Side-chain replacements in an antibody Fv modelled against a helix-turn-helix regulator

The surface covered by the binder combined the target's largely nonpolar N-terminal stretch with neighbouring helices bearing both basic and hydrophobic side chains. The target was a helix-turn-helix transcriptional regulator from Burkholderiaceae, possibly a single domain of it. All structures and outcomes were computed rather than measured, and real binding may differ.

Target sequence: MLFPIIAATLGKRELDVLRLVAAGLTSKEIGKKLKISPRTVSKHRENLMRKLQIHDMAGLLRIANSLR

Starting Fv: VH: EVQLVESGGGLVQPGGSLRLSCAASGFTFSSFHMSWVRQAPGKGPEWVANILTDGSITHYVDSVKGRFTISRDNAKNSLYLQMNSLRAEDTAVYYCARIMNYRNPFSYWGQGTLVTVSS VL: DIQMTQSPSSLSASVGDRVTVTCRASEFIAIYLNWYQQKPGKAPKVLIYAASNLQSGVPSRFSGSGSGTDFTLTISSLQPEDFATYYCQQALYNPATFGQGTKLEIK

Co-folded model of the target and the binder:
């Protein structure tokens, strides 16, 4: 069973990216919304996955749901 | 049984240095992010630093940035905190802590090692 | 940084009492609030994670509730071993921050 645990490992910008990925936005759309490049979005996405120790979209969505 | 055993604390003068060590056993050390947490006498805990499983990313509380360095040696199941330019406000019990994650929602802390910074 | 404010700072109670401790976050943290128990000379240990999930081995008389900014730890029938200091801690984003603690003393 996978638990909705973040353990305070993420920064605020990574948390913003997490929420928007879960809402179905592309890296380009997230970049526009957060006023950063799609490349920076991709880096935030990579880092948050490593910090959360998850490797797939299902795990990411479970954690994002716990933010609501 | 998960065990985390800190060592290296002691009495040191302001401006001095100490190196803390934490020996981990009873779990796969390399699979967990690790942290140092400190607690000054009569106060609540304060997070100090953390380090990812492979050492690739570290974070520090602002008050220690530039003075403290967290590191790990996964081959030795060990976590370290190098503390330089110590100040009186760094006086605390320092705990080694395993960070919980979505597969293991268990936080484990060692018994702590006392660091006293005093003239 | 997210500031965590506990209430009360200290509390006197008798064995068998129902005890409630509150914790308020300075900003929205969803369910990402942990509760810790600490006895003198010992490290803190987690009782509850993600606001309401009981850690393995923790007695069912402990419960947690809340989301957003306001959280509550409840002990339904206080036992002698429950006299300790209790801390809340936000676990949403770094840096992790703790409340100042609630010391629960024997009456």
């Amino acid at each position: 069973m996978l638990f909705p645990i973040i353990a305070a490992t993420l920064g605020k910008r990574e948390l913003d990216v997490l929420r928007l990925v879960a809402a179905g936005l592309t890296s380009k759309e997230i970049g526009k919304k957060l006023k950063i490049s799609p490349r920076t979005v991709s880096k935030h996405r990579e880092n948050l996955m490593r910090k959360l120790q998850i490797h797939d979209m299902a795990g990411l969505l479970r954690i994002a749901n716990s933010l609501r | 049984e998960v065990q985390l055993v800190e060592s290296g604390g002691g009495l040191v003068q302001p401006g001095g240095s100490l190196r803390l060590s934490c020996a981990a056993s009873g779990f796969t050390f390399s699979s967990f992010h690790m942290s140092w947490v400190r607690q000054a006498p009569g106060k609540g805990p304060e997070w100090v630093a953390n380090i990812l499983t492979d050492g690739s990313i570290t974070h520090y509380v602002d008050s220690v940035k530039g003075r403290f360095t967290i590191s790990r040696d996964n081959a030795k199941n060990s976590l370290y905190l190098q503390m330089n330019s110590l100040r009186a406000e760094d006086t605390a019990v320092y705990y080694c802590a395993r960070i919980m994650n979505y597969r293991n929602p268990f936080s484990y802390w060692g018994q702590g090692t006392l660091v006293t910074v005093s003239s | 940084d997210i500031q965590m404010t506990q209430s009360p700072s200290s509390l006197s109670a008798s064995v068998g009492d129902r005890v409630t401790v509150t914790c308020r976050a300075s900003e929205f943290i969803a369910i990402y609030l942990n509760w810790y128990q600490q006895k003198p000379g010992k490290a803190p240990k987690v009782l509850i994670y993600a606001a309401s999930n009981l850690q393995s081995g923790v007695p069912s008389r402990f419960s947690g509730s809340g989301s957003g900014t306001d959280f509550t730890l409840t002990i339904s029938s206080l036992q002698p071993e429950d006299f300790a200091t209790y801390y809340c801690q936000q676990a949403l984003y770094n840096p992790a921050t703790f409340g100042q603690g609630t010391k629960l003393e024997i009456k």

Numbering runs sequentially along each chain rather than by an antibody convention. Binder residues are marked VH or VL, and unmarked residues belong to the target. In the starting model, VH CDR-H1 and CDR-H2 lay against R50, K51 and Q53, CDR-H3 reached L2, F3 and I5, and VL covered much of P4 to L15 along with S66 and L67. Each mutant was compared with the template, the best design up to that point.

When VH R103→V was introduced, binding was predicted to weaken greatly, and the model could no longer place the Fv reliably. This CDR-H3 arginine had only grazed L2 and F3, so its contacts did not explain the loss.

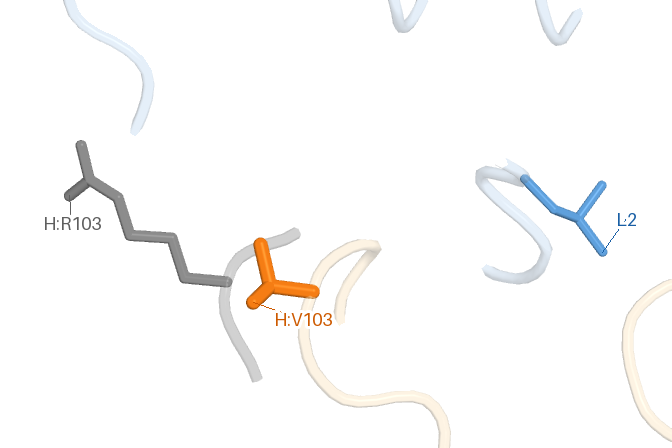
VH R103→V near target L2, with the old side chain in gray, the new one in orange and the target in blue. Throughout, dashed lines are the polar contacts of just the one model drawn; the text follows the consensus of the predictions, so the two can differ.

Predicted binding after VL L92→V deteriorated sharply, leaving no dependable model of the complex. The leucine, in CDR-L3, had rested against L15. Valine is also nonpolar, but it is shorter and branches next to the backbone, so it may have failed to reach its partner.

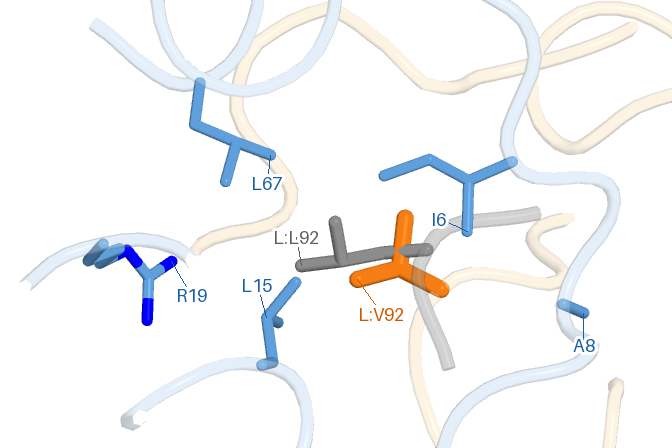
VL L92→V with target I6, A8, L15, R19 and L67.

Once VH I57→S was introduced, the modelled interaction weakened. Isoleucine in CDR-H2 had lain against K51, whereas serine scarcely reached it. VH H33 and VH N50 gained contact with T9 and A8, respectively, but packing on R50, L2 and K12 was lost elsewhere. Lysine has a long hydrocarbon stem, which a nonpolar neighbour probably covered better than a small hydroxyl side chain could.

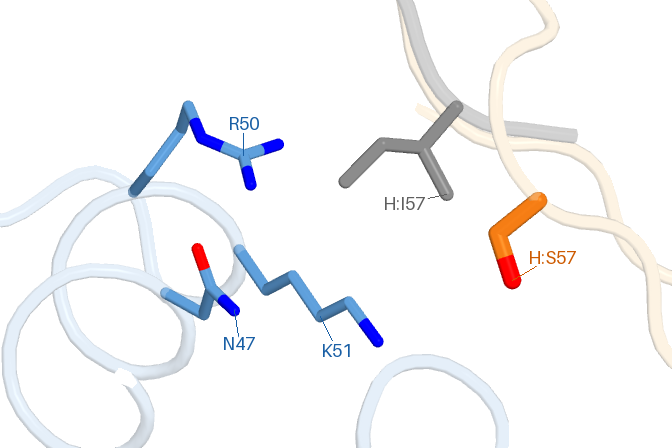
VH I57→S with target N47, R50 and K51.

Carrying VH P105→I, the binder was severely impaired in predicted binding, and its position became uncertain. The proline had nestled against F3 and I5. Isoleucine preserved the nonpolar character, which suggested that the compact ring, or its restraint on the CDR-H3 backbone, was what mattered.

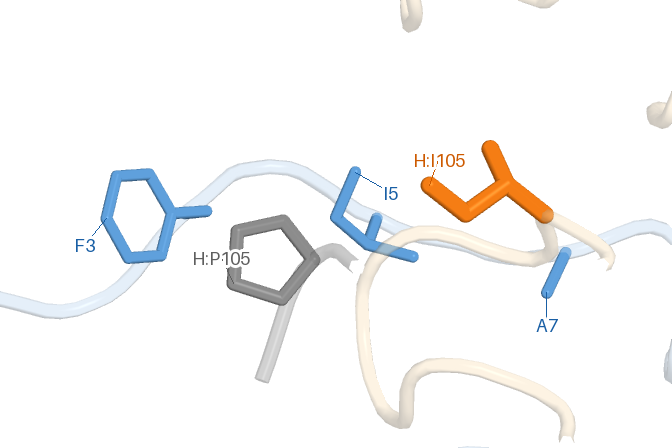
VH P105→I with target F3, I5 and A7.

Taken together, VH I57→P, VL A30→G, VL Y32→F and VL A91→S appeared strongly to disfavor binding in the model, which settled on no clear arrangement. In the template, VH I57 had met K51, VL A30 had met L67, and VL A91 had made backbone hydrogen bonds with A7 and A8. VL Y32 had contacted P4, I5, I6, S66 and L67, and hydrogen-bonded to S66 in a way that phenylalanine cannot. No single replacement could be blamed.

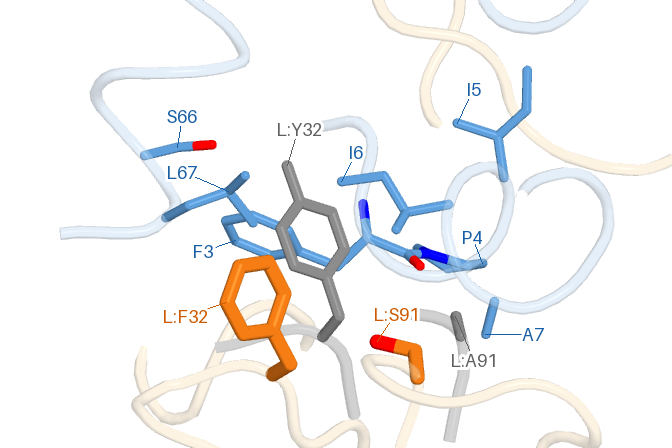
VL Y32→F and VL A91→S with target F3 to A7, S66 and L67.

With VH M100→Y in the binder, binding was expected to fall steeply, and no trustworthy complex emerged. The methionine had packed against I5 from CDR-H3. Its slender, flexible chain can adapt to a tight space, where a rigid aromatic ring may not have fitted.

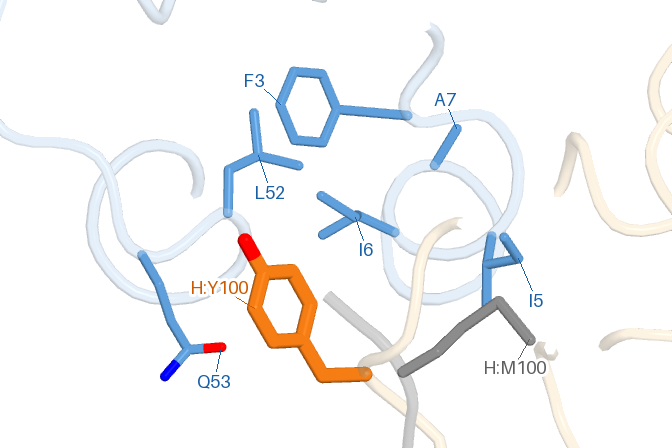
VH M100→Y with target F3, I5, I6, A7, L52 and Q53.

Computed binding after VH H33→Y was far poorer, with the placement of the Fv left in doubt. This CDR-H1 histidine had lain against K51 and Q53 and hydrogen-bonded to the K51 backbone. Tyrosine carries its polar group farther out and probably could not reproduce that geometry.

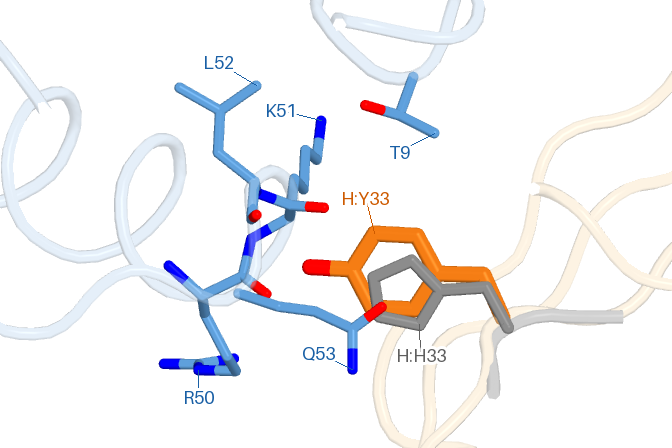
VH H33→Y with target T9 and R50 to Q53.

Once VH H33→L, VH I57→N, VL I31→Q and VL N94→W were introduced, the predicted interaction weakened greatly and no reliable structure was obtained. Leucine could not supply the side-chain hydrogen bond of VH H33, and asparagine put a polar group beside the K51 stem. VL I31 had only brushed P4 and S66, while VL N94 had paired its backbone with A8 and L10. Their separate effects remained unknown.

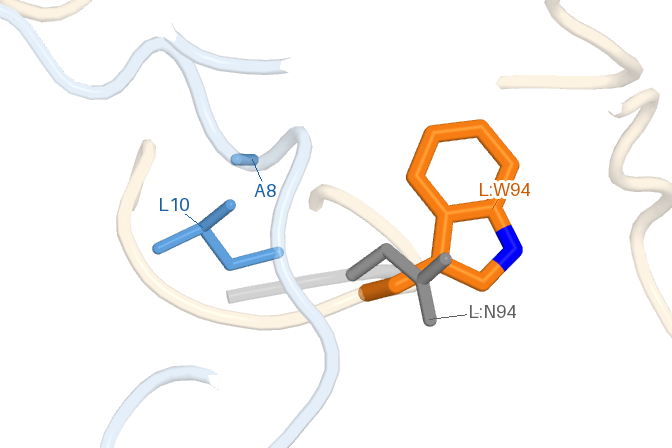
VL N94→W with target A8 and L10.

Carrying VL Q90→W, the binder was much impaired in modelled binding and could not be positioned with confidence. The glutamine had made only marginal contact with A8, too little to account for the result. This residue often supports the shape of CDR-L3, which a bulky indole may have disturbed.

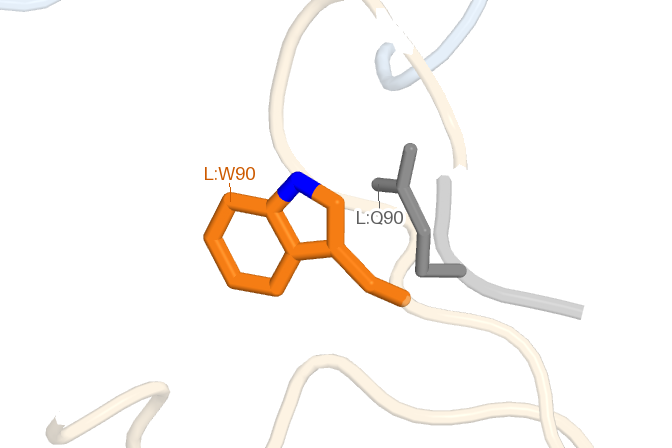
VL Q90→W, with no target residue near enough to be drawn.

As a group, VH Y102→W, VH P105→Y, VL A91→V and VL Y93→G appeared highly unfavorable in the prediction, which gave no credible complex. VH Y102 had contacted L2, F3, I54 and I63, and VL Y93 had lain against K12 and L15, hydrogen-bonding to K12. The mutant removed the latter side chain while adding bulk where the other replaced residues met the N-terminal stretch. Either crowding or lost packing could have been responsible.

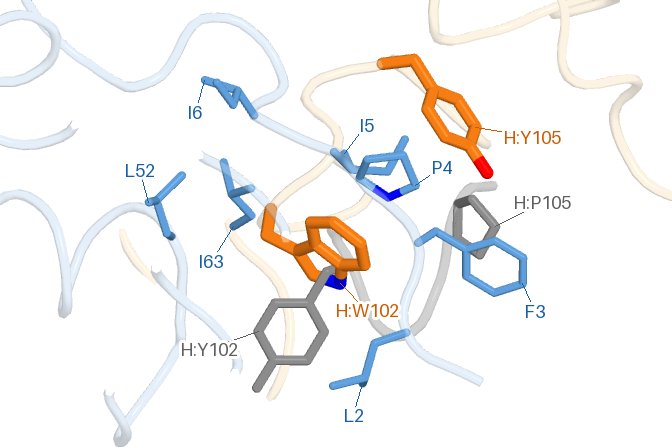
VH Y102→W and VH P105→Y with target L2 to I6, L52 and I63.

When VH Y102→H was introduced, binding was predicted to improve, and this mutant became the template. Histidine gave up packing on F3 and I63 but kept L2, I54 and the backbone hydrogen bond with F3. It also hydrogen-bonded to the backbone of L52 and Q53, which may have favored the smaller ring. Elsewhere, VH S56 gained a hydrogen bond to R50 and VH I57 reached N47.

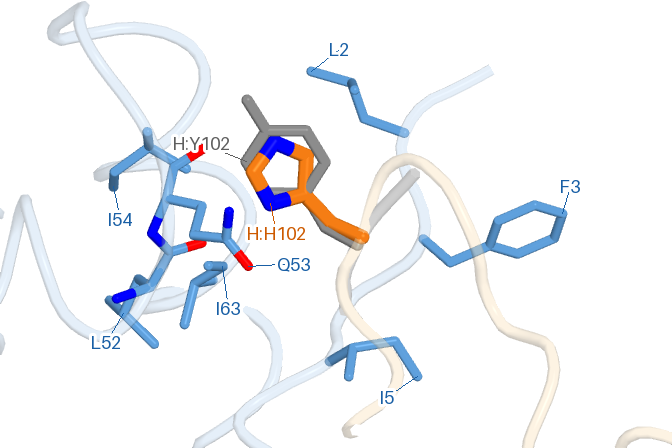
VH Y102→H with target L2, F3, I5, L52, Q53, I54 and I63.

Predicted binding after VL Y93→W deteriorated greatly. Tyrosine had lain against K12 and L15, but the Fv now sat differently, with tryptophan against M1, L2, I63, S66 and L67. The larger ring may have fitted the original site poorly, and its new hydrophobic contacts evidently did not compensate.

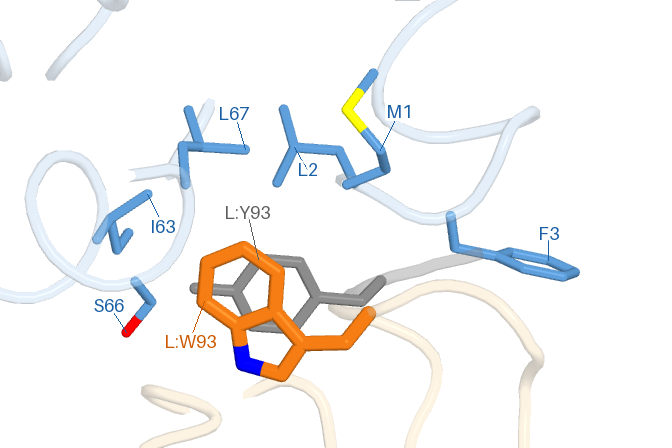
VL Y93→W with target M1, L2, F3, I63, S66 and L67.

Once VH H59→Q was introduced, the computed interaction strengthened, and the replacement was kept in the template. This CDR-H2 position exchanged a hydrogen bond to K51 for one to the backbone of T9. The flexible amide may have found a better partner in the main chain than histidine had in a mobile lysine.

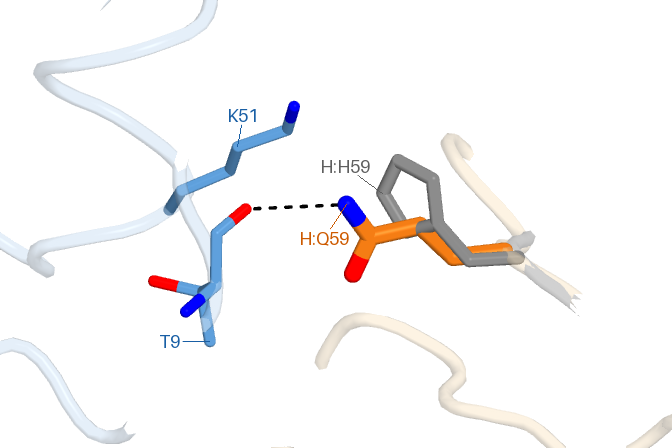
VH H59→Q with target T9 and K51.

Carrying VL A91→P, the binder was drastically impaired in predicted binding, and its placement was unresolved. The alanine had made backbone hydrogen bonds with A7 and A8. Proline lacks an amide hydrogen and restricts the main chain, so it probably disrupted this pairing.

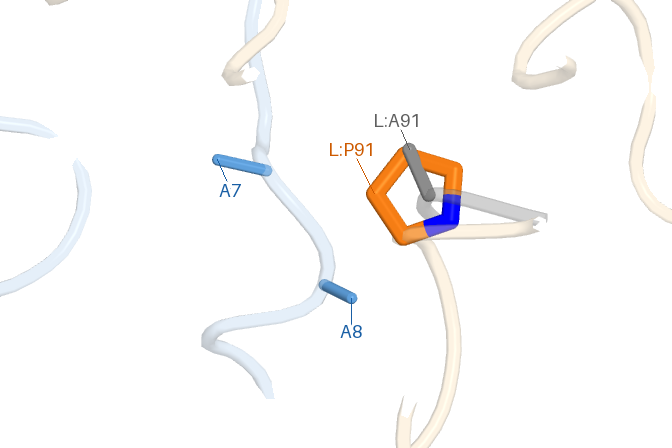
VL A91→P with target A7 and A8.

Taken on its own, VL L92→W appeared strongly to disfavor modelled binding, and no convincing complex was found. With both the smaller valine and the larger tryptophan faring badly, the site beside L15 seemed to need the size and shape of leucine as well as a nonpolar group.

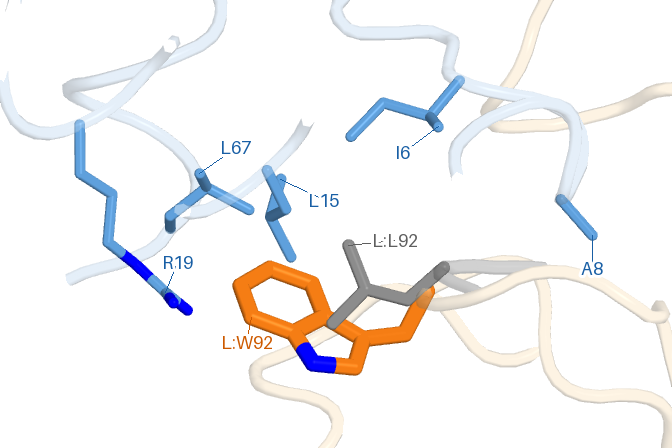
VL L92→W with target I6, A8, L15, R19 and L67.

When VH I99→L, VH H102→I, VL Y49→F and VL Y93→R were introduced, binding was predicted to improve, and all were carried into the template. VH L99 packed against A7, which isoleucine had only skimmed. VH I102 lost histidine's hydrogen bond to the Q53 backbone but kept the backbone pairing with F3 and contacted I54 and I63 as well as L2. VH R103 now bonded to the Q53 backbone instead. In the framework, VL F49 added F3 to its contact with I5.

VL R93 retained K12 and L15 and added G11, although it brought a positive charge near K12, and the salt bridge between VL E27 and K12 was lost. Broader nonpolar packing may have outweighed these costs, but the gain could not be assigned to any one replacement.

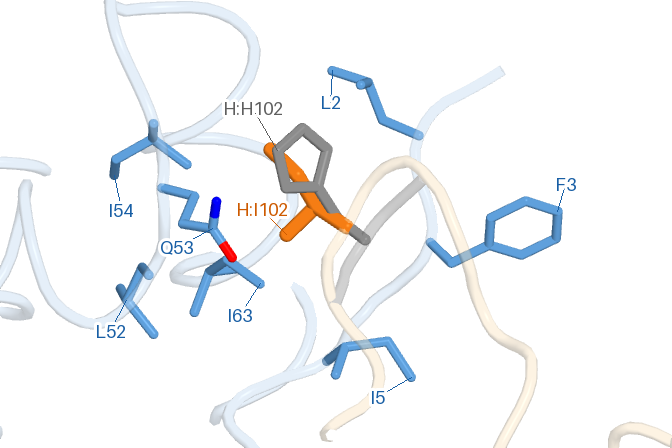
VH H102→I with target L2, F3, I5, L52, Q53, I54 and I63.

Computed binding after VL Y32→V deteriorated sharply. The CDR-L1 tyrosine had spanned P4, I5, I6, S66 and L67, whereas valine made only glancing contact with I6 and L67. VL L92 gained a backbone hydrogen bond with L10, but VL A91 lost its pairing with A7 and A8, and VL R93 its packing on K12. The broad ring had probably helped to seat the neighbouring loop too.

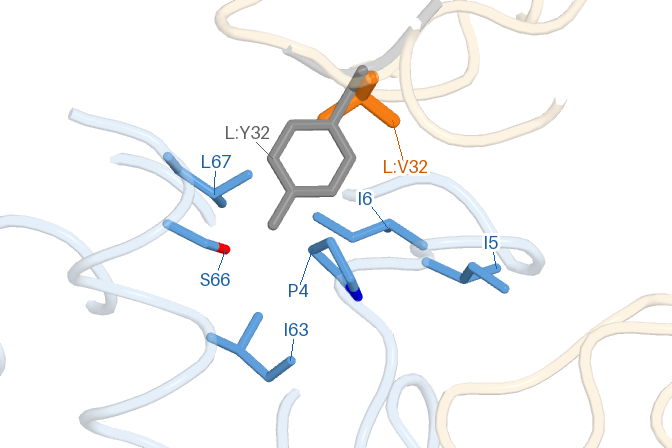
VL Y32→V with target P4, I5, I6, I63, S66 and L67.

The best design therefore differed from the start by VH H59→Q, VH I99→L, VH Y102→I, VL Y49→F and VL Y93→R. Its interface was modelled with confidence, and its predicted binding was far better than that of the starting Fv.

Final Fv: VH: EVQLVESGGGLVQPGGSLRLSCAASGFTFSSFHMSWVRQAPGKGPEWVANILTDGSITQYVDSVKGRFTISRDNAKNSLYLQMNSLRAEDTAVYYCARLMNIRNPFSYWGQGTLVTVSS VL: DIQMTQSPSSLSASVGDRVTVTCRASEFIAIYLNWYQQKPGKAPKVLIFAASNLQSGVPSRFSGSGSGTDFTLTISSLQPEDFATYYCQQALRNPATFGQGTKLEIK

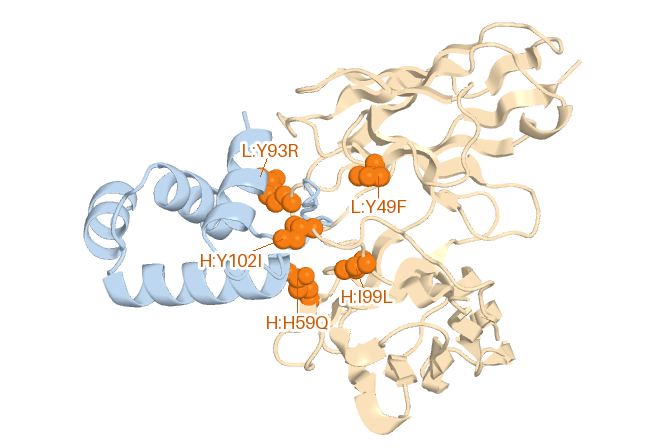
The final complex, with the target in pale blue, the binder in pale orange and the side chains that differ from the start as orange spheres.

Overall, the predictions favored a binder that held the target's N-terminal stretch through backbone hydrogen bonds from VH 102, VL A91 and VL N94, surrounded by closely fitted nonpolar groups. These included tyrosine at VL 32, leucine at VL 92, methionine at VH 100 and proline at VH 105. Histidine outperformed tyrosine at VH 102, while isoleucine there, VH L99, VL F49 and VL R93 were supported only as a set. Around T9 and R50 to Q53, the models preferred histidine at VH 33 and glutamine at VH 59 for bonding to the target backbone, with isoleucine at VH 57 covering K51.

The predictions argued against larger aromatic rings at VH 33, VH 100, VL 92 and VL 93, smaller side chains at VH 57, VL 32 and VL 92, and proline at VL 91. They also favored retaining VH R103 and VL Q90, even though both made little contact with the target at the start.